The binder covers a largely hydrophobic surface of a bacterial TfoX N-terminal domain-containing protein, where a set of strands lies beside a helix and charged residues line the edges. It is a 72-residue minibinder with three helices, the first two of which face the target. Every structure and outcome here is a prediction, with no binding measurements behind it.

Target sequence: MEGQTDVEEKKMFGGLCFMVNGKMCVCVRTDEIMCRLDPETFESILSKKKARPMIHNGHLMKGFVFVNEEDIKTKKEMEYWIQLSLEYNKKAPSTKKKAKKTSQKKPGKK

Starting binder sequence: SIVEIFRLLIEEYAEAFEAARRNPEGNGEVVEEILVLFKIFVLMYKYFVRRRSGKDEPFEEPLAEALRALLQ

Each variant is built on and compared with the parent, meaning the best design up to that point. Substitutions are always in the binder.

## Variant 1

With Glu32Arg, Leu35His, Val36Ile and Tyr47Phe, the binder is predicted to hold the target more firmly. All lie in helix 2. Arg32 trades contacts with target Gln4 and Thr5 for a hydrogen bond to Asn21, while position 35 makes no steady contact before or after. Ile36 leaves target Thr5 for Val7 and Val20 and keeps Leu86, plausibly a better hydrophobic fit. Phe47 stays against target Leu16, Val28 and Arg29 but loses the hydrogen bond to the Thr30 backbone. The set carries forward as the new parent.

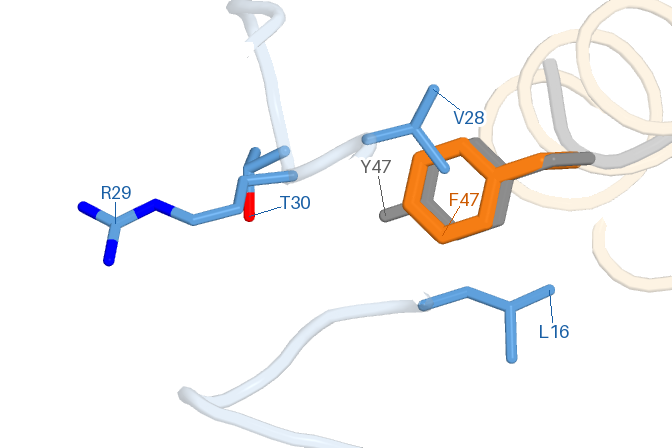
Tyr47Phe beside target Leu16, Val28, Arg29 and Thr30, with the old side chain gray, the new one orange and target residues blue. In every panel, a dashed line is a polar contact in that particular model; the text goes by what most predictions agree on, which may be fewer bonds.

## Variant 2

Ile5Gly, Tyr13Glu, Leu43Phe and Phe48Tyr, applied to the parent, yield a much looser predicted binder, with no reliable placement on the target. Glycine removes a side chain that rests along target residues Ile72 to Lys75 and Met78. Glu13 would put a negative charge where tyrosine hydrogen-bonds to target Glu79. Either could outweigh the changes facing the strands.

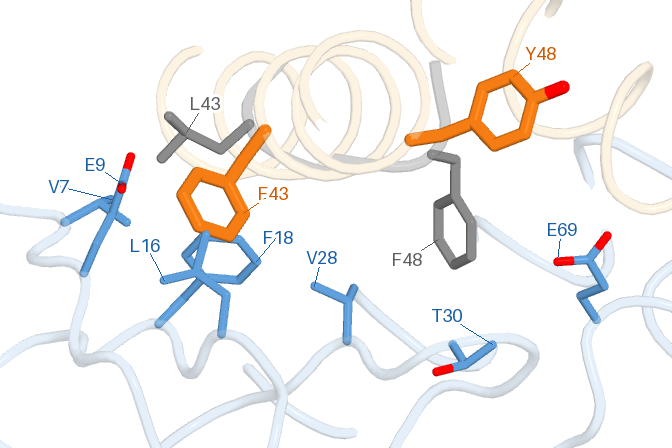
Phe48Tyr and Leu43Phe, overlaid on the parent's pose, near target Phe18 and Val28.

## Variant 3

In the Phe6Tyr, Glu12Arg, Tyr13Phe and Phe48Trp variant, the binder's modelled hold is far weaker. Tyr6 adds a hydrogen bond to target Glu69, and Arg12 swaps a salt bridge with Lys75 for one with Glu79. However, Phe13 cannot hydrogen-bond to target Glu79 and Gln83, and Trp48 leaves Val28 and Ile33 to graze Glu69. The new polar contacts apparently do not cover these losses.

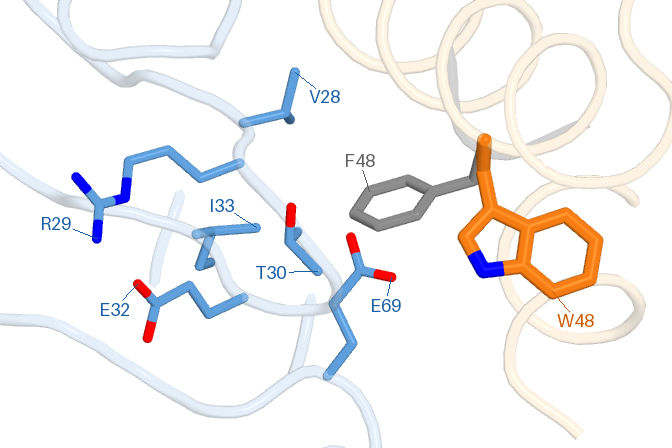
Phe48Trp with target Val28, Ile33 and Glu69.

## Variant 4

The predicted effect of Leu9Phe, Glu12Met, Phe47Leu and Phe48His is a severe impairment, and no dependable complex forms. Met12 cannot pair with target Lys75, and Phe9 adds bulk where leucine meets Lys75, Met78 and Glu79. Both phenylalanines covering target Val28 give way to smaller or more polar groups, probably leaving that patch poorly buried.

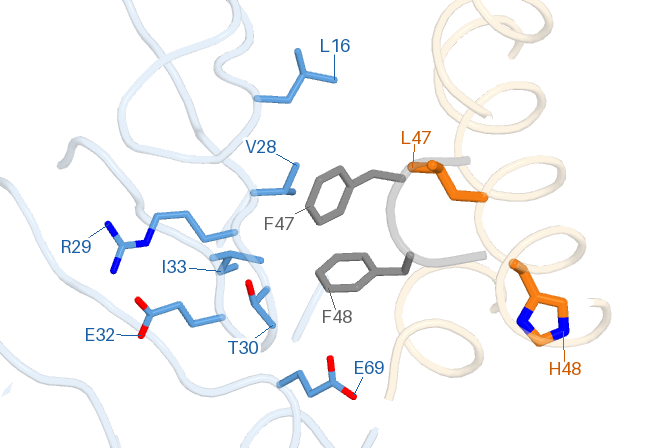
Phe48His and Phe47Leu, overlaid on the parent's pose, around target Leu16, Val28 and Ile33.

## Variant 5

With Tyr13Asp, Glu33Trp, Ile36Tyr and Met44Asn, the binder is expected to hold the target far less firmly, and its position is uncertain. Met44 lies among target Phe18, Val28, Ile33 and Ile82, an unpromising setting for a short amide. The variant also removes the salt-bridge partner of target Lys90 and brings an acid toward Glu79.

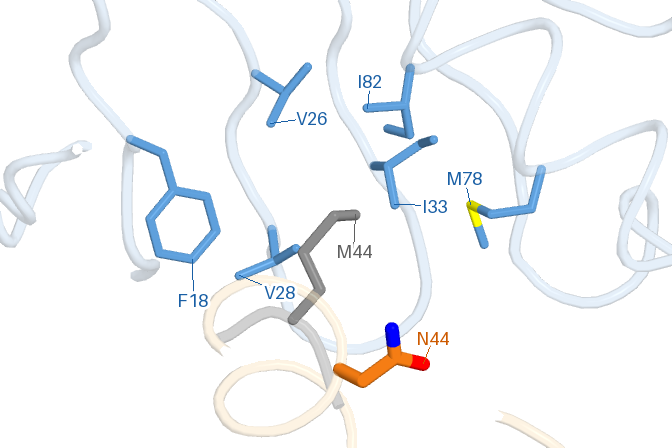
Met44Asn, overlaid on the parent's pose, among target Phe18, Val28, Ile33 and Ile82.

## Variant 6

Arg32Glu, Ile36Thr, Ile40Met and Leu43Trp yield a much looser binder in the prediction. Glu32 and Thr36 hydrogen-bond to target Thr5, but the contacts with Asn21 and Val20 go. Met40 shifts from target Val7 to Val26, and Trp43 keeps leucine's partners, Glu9 and Phe18. Binder residues 36, 39 and 40 all lose Val7, suggesting that polar bonds at the edge poorly replace hydrophobic cover.

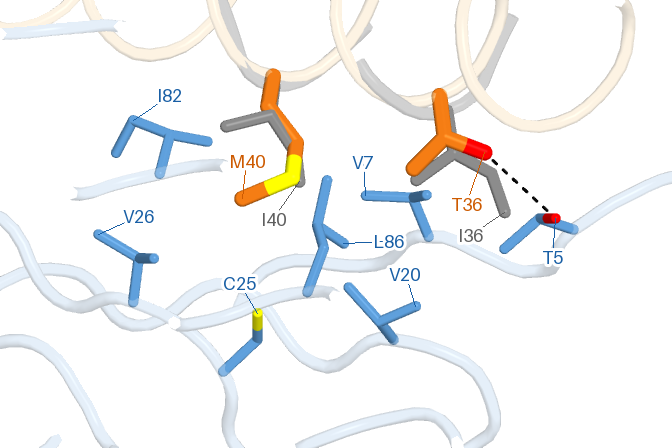
Ile40Met and Ile36Thr with target Thr5, Val7, Val20 and Val26.

## Variant 7

In the Ile2Leu, Glu12Ile, Ile40Leu and Arg51Glu variant, the computed hold is much weaker, with no settled binding position. The parent's Arg51 forms salt bridges with target Asp31 and Glu69, which glutamate would be expected to repel. Ile12 also gives up the pairing with target Lys75. These charge changes look more disruptive than the two leucines, though none is tested alone.

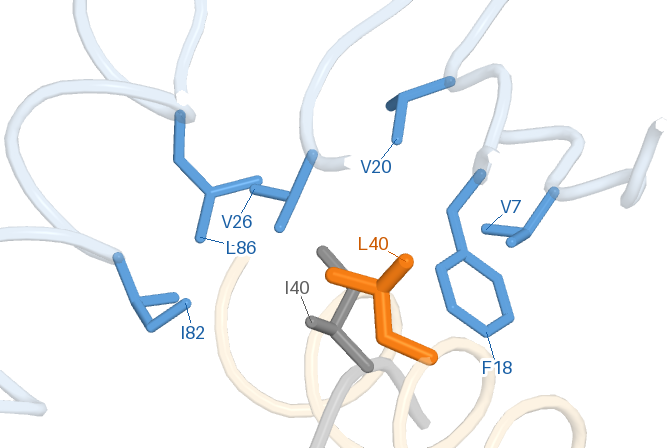
Ile40Leu with target Val7, Phe18, Val20, Ile82 and Leu86.

## Variant 8

Lys39Met, Ile40Leu, Phe41Tyr and Leu67Ile together give a probable improvement in predicted binding. Leu40 moves from target Val7, Ile82 and Leu86 onto Phe18 and Val20, while neighboring Met44 gains Val26 and loses Ile33. Met39 still touches target Val7, now without a charge, and Tyr41 keeps Ile82. Position 67 remains off the interface, and Arg52 gains a salt bridge with target Glu69.

A closer hydrophobic match to the strands may explain the gain. Ile40Leu also appears in variant 7, so its companions clearly matter. This variant becomes the parent.

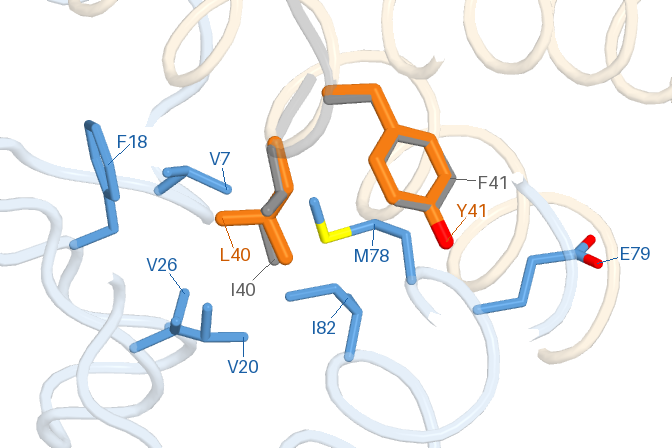
Ile40Leu and Phe41Tyr with target Phe18, Val20 and Ile82.

## Variant 9

With Arg32Met, Ile36Val, Leu40Gln and Arg52Asp, the binder is predicted to grip much less firmly. Met32 loses the parent's salt bridge to target Asp6 and hydrogen bond to Asn21, and Asp52 loses the bridge to Glu69. Val36 keeps isoleucine's hydrophobic partners. Gln40 leaves target Phe18 and only brushes the surrounding residues, so both the center and the edges appear to suffer.

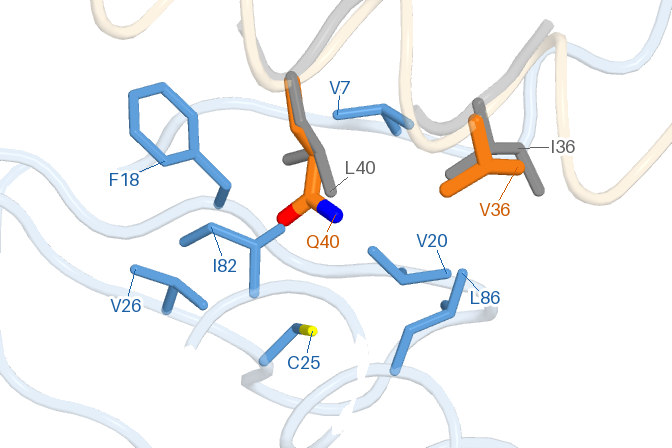
Ile36Val and Leu40Gln with target Val7, Phe18, Val20 and Leu86.

## Variant 10

Glu12Gln, Arg32Glu, Met44Lys and Phe48Trp yield a far looser modelled binder whose placement cannot be trusted. Lys44 would bury a charge among target Phe18, Val26, Val28 and Ile82, and Glu32 would face acidic Asp6. Both are plausible causes, alongside the loss of charge at position 12 and the larger ring at 48.

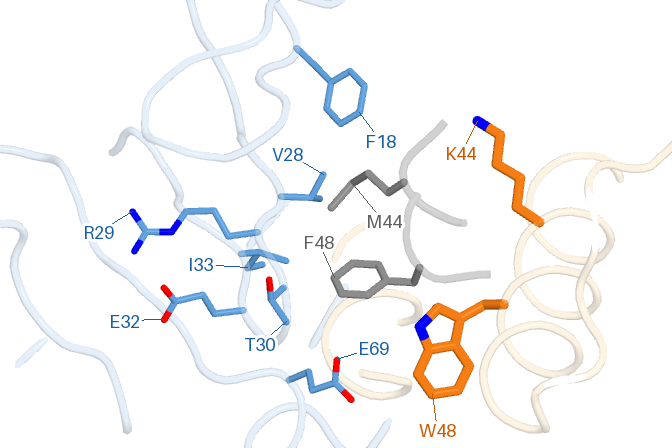
Met44Lys and Phe48Trp, overlaid on the parent's pose, near target Phe18, Val28 and Ile33.

## Variant 11

In the Phe6Leu, Tyr13Phe, Met44Val and Lys46Val variant, the predicted hold is far weaker, and docking is unresolved. Valine is hydrophobic but probably too short to span Met44's site, and it suits a helix less well. Leu6 offers less surface to target Met78, while Phe13 lacks the hydroxyl that serves Glu79 and Gln83. Lys46 has no steady contact to lose.

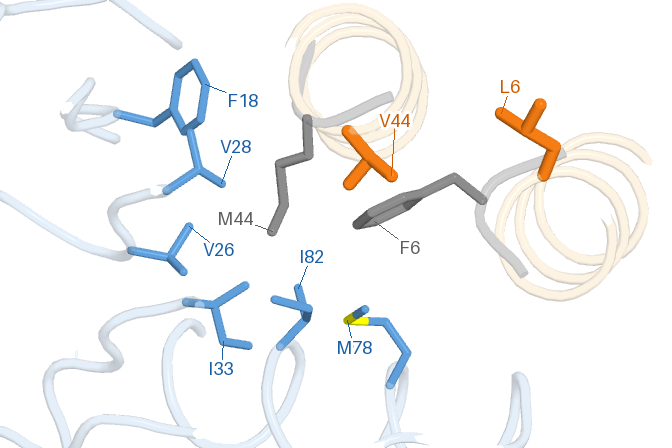
Met44Val and Phe6Leu, overlaid on the parent's pose, with target Phe18, Val28, Met78 and Ile82.

## Variant 12

Met39Glu, Leu43Glu, Lys46Met and Phe47Tyr amount to a probable impairment in predicted binding. Glu39 hydrogen-bonds to target Thr5, Tyr47 restores the bond to the Thr30 backbone, and Met46 stays clear of the target. Glu43, however, sits against target Phe18 and close to the like charge of Glu9. That mismatch, with another acid against Val7, may outweigh the added bonds.

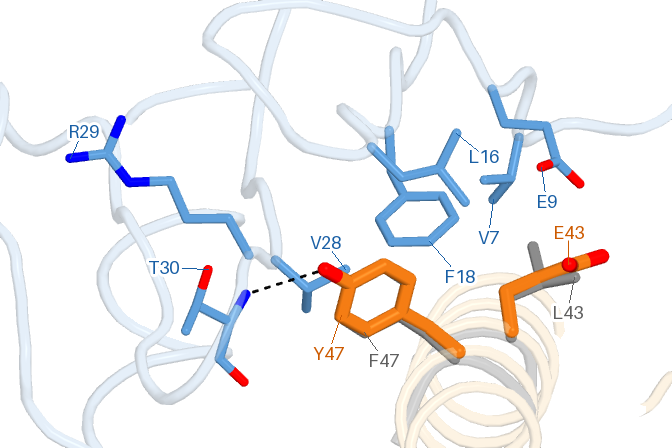
Phe47Tyr and Leu43Glu with target Glu9, Phe18 and Thr30.

## Variant 13

With Ile5Val, Phe6His, Leu70Tyr and Gln72Glu, the binder's computed grip is much less firm. Val5 keeps target Thr74 and Met78 but no longer reaches Ile72, Lys73 or Lys75. His6 still meets Met78, and binder positions 70 and 72 make no steady contact. Binder Ile2 also loses Met78 and Tyr13 loses its bond to Gln83, suggesting that helix 1 seats less well along its length.

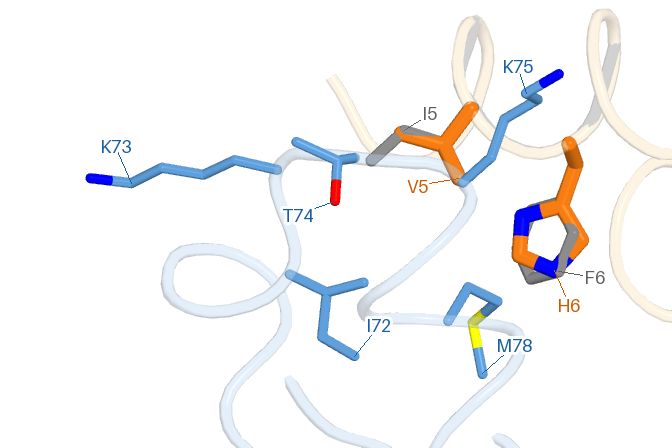
Ile5Val and Phe6His beside target Ile72 to Lys75 and Met78.

## Variant 14

Tyr13Thr, Leu37Val, Phe47Tyr and Leu70Ala are predicted to yield a much looser binder, without a credible bound arrangement. Thr13 is probably too short to reach target Glu79 and Gln83, and Val37 may fall short of Leu86. Ala70 could weaken the binder's own fold. Tyr47 is a less likely culprit, since the starting design docks with it.

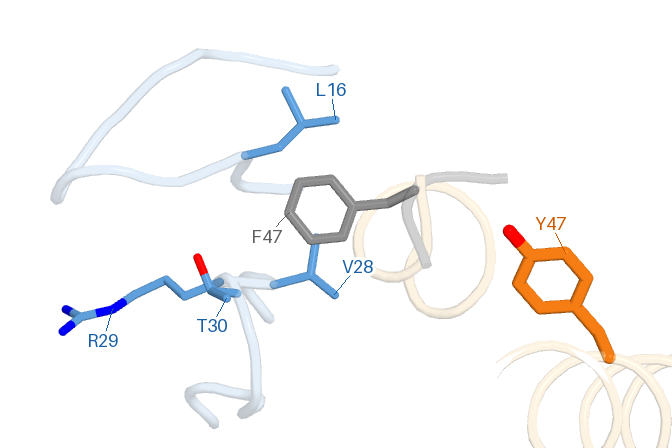
Phe47Tyr, overlaid on the parent's pose, with target Leu16, Val28, Arg29 and Thr30.

## Variant 15

In the Tyr13Asn, Leu40Trp, Met44Leu and Lys46Glu variant, the expected hold is far weaker, and no clear complex emerges. Positions 40 and 44 both meet target Phe18, so a bulky indole beside a branched leucine may crowd the center. Asn13 also shortens the reach toward target Glu79 and Gln83.

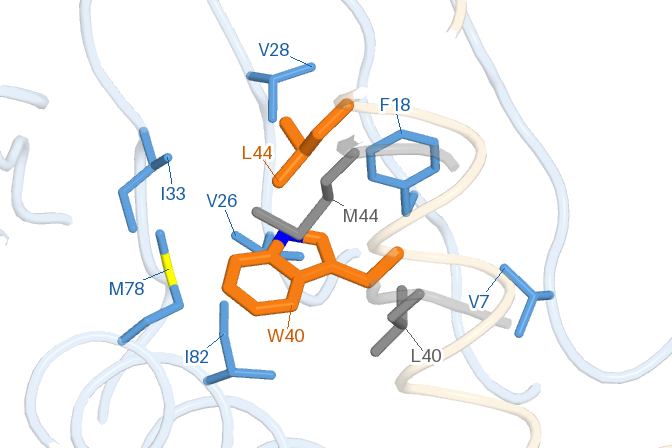
Leu40Trp and Met44Leu, overlaid on the parent's pose, around target Phe18, Val26 and Val28.

## Variant 16

For Glu33Tyr, Met44Val, Phe47Lys and Arg51Thr, the prediction is a large impairment, with the binder's location left in doubt. Lys47 would replace a ring lying on target Leu16 and Val28 with a positive charge near Arg29. Val44 shortens a central side chain, and Tyr33 cannot form the salt bridge to target Lys90. Arg51 only grazes target Thr30 in this parent.

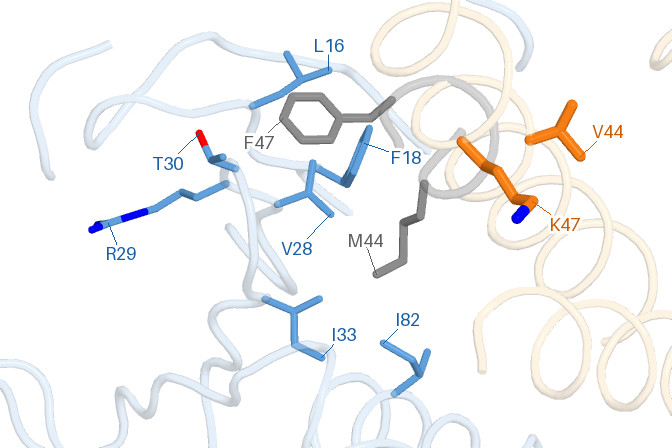
Met44Val and Phe47Lys, overlaid on the parent's pose, with target Leu16, Phe18, Val28 and Arg29.

## Variant 17

With Glu33Asn, Ile36Met, Leu70Tyr and Leu71Lys, the binder is modelled as holding the target far less firmly. Asn33 loses the salt bridge to target Lys90, while Met36 keeps Val7, Val20 and Leu86 but not Asp6. Binder Tyr13 and Arg32 lose their bonds to Gln83 and Asn21, respectively. Positions 70 and 71 stay off the target, so any effect there is presumably through the fold.

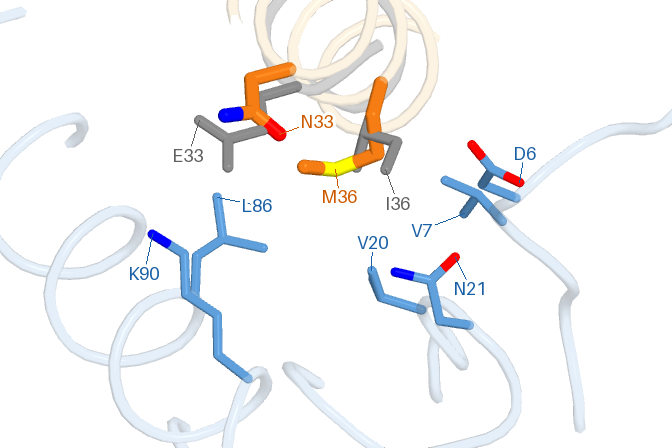
Ile36Met and Glu33Asn with target Val7, Val20, Leu86 and Lys90.

## Variant 18

Ile2Leu, Ile5His, Phe47Trp and Arg51Leu yield a far looser predicted binder. Leu2 and His5 keep their predecessors' partners and add backbone-mediated hydrogen bonds to target Glu69 and Ile72, respectively. Trp47 loses target Arg29, which Leu51 only brushes. The contacts do not explain a drop this large.

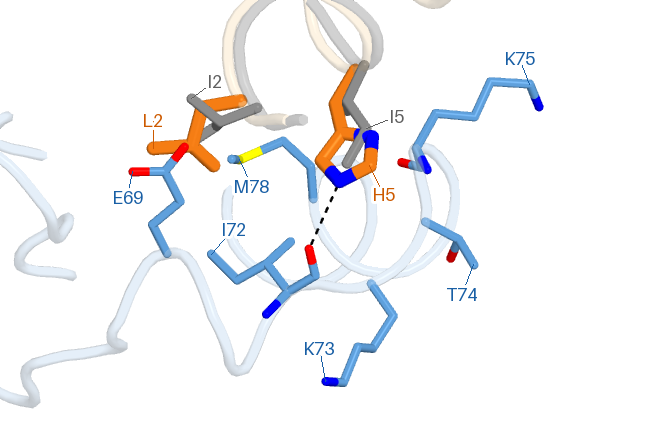
Ile5His and Ile2Leu with target Glu69, Ile72 to Lys75 and Met78.

## Variant 19

In the Glu12Arg, Tyr13His, Phe47Met and Arg51Thr variant, the predicted hold is much weaker, and the binder finds no convincing position. Arg12 would face the like charge of target Lys75, and His13 may not span Glu79 and Gln83. Met47 removes the flat ring covering target Leu16 and Val28. The variant cannot separate these effects.

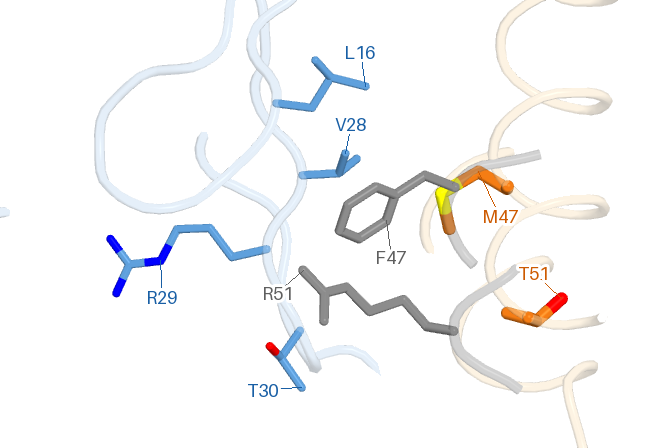
Phe47Met and Arg51Thr, overlaid on the parent's pose, with target Leu16, Val28, Arg29 and Thr30.

## The resulting design

Variant 8 is the best design overall, with a confidently modelled interface and better predicted binding than the start. It carries Glu32Arg, Leu35His, Val36Ile, Lys39Met, Ile40Leu, Phe41Tyr, Tyr47Phe and Leu67Ile.

Final binder sequence: SIVEIFRLLIEEYAEAFEAARRNPEGNGEVVREIHILFMLYVLMYKFFVRRRSGKDEPFEEPLAEAIRALLQ

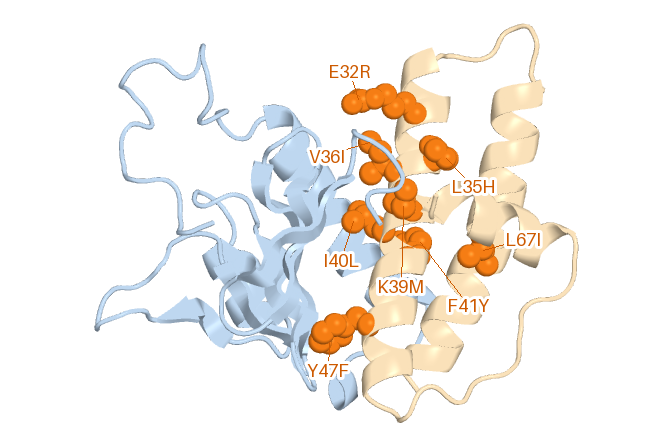
The final complex, with the target pale blue, the binder pale orange and side chains that differ from the start as orange spheres.

## What the target wants

Because substitutions come in groups, preferences at single positions are inferences. The predictions favor a continuous hydrophobic face on helix 2. Binder Ile36, Met39, Leu40 and Leu43 cover target Val7, Phe18 and Val20, while Leu37 and Tyr41 meet Leu86 and Ile82. Flexible Met44 spans target Phe18, Val26, Val28 and Ile82, and Phe47 and Phe48 cover Leu16, Val28 and Ile33.

On helix 1, they favor hydrophobic Ile2, Ile5, Phe6 and Leu9 around target Met78, with Tyr13 reaching Glu79 and Gln83. At the edges, they favor complementary charges: binder Glu12 with target Lys75, Arg32 with Asp6, Glu33 with Lys90 and Arg52 with Glu69.

Every variant that replaces Tyr13, Met44 or Phe48 is predicted to bind far more weakly. The predictions also argue against polar or charged groups in the hydrophobic center, tryptophan along helix 2, a shorter side chain at position 5, and trading hydrophobic cover for extra hydrogen bonds at the edge.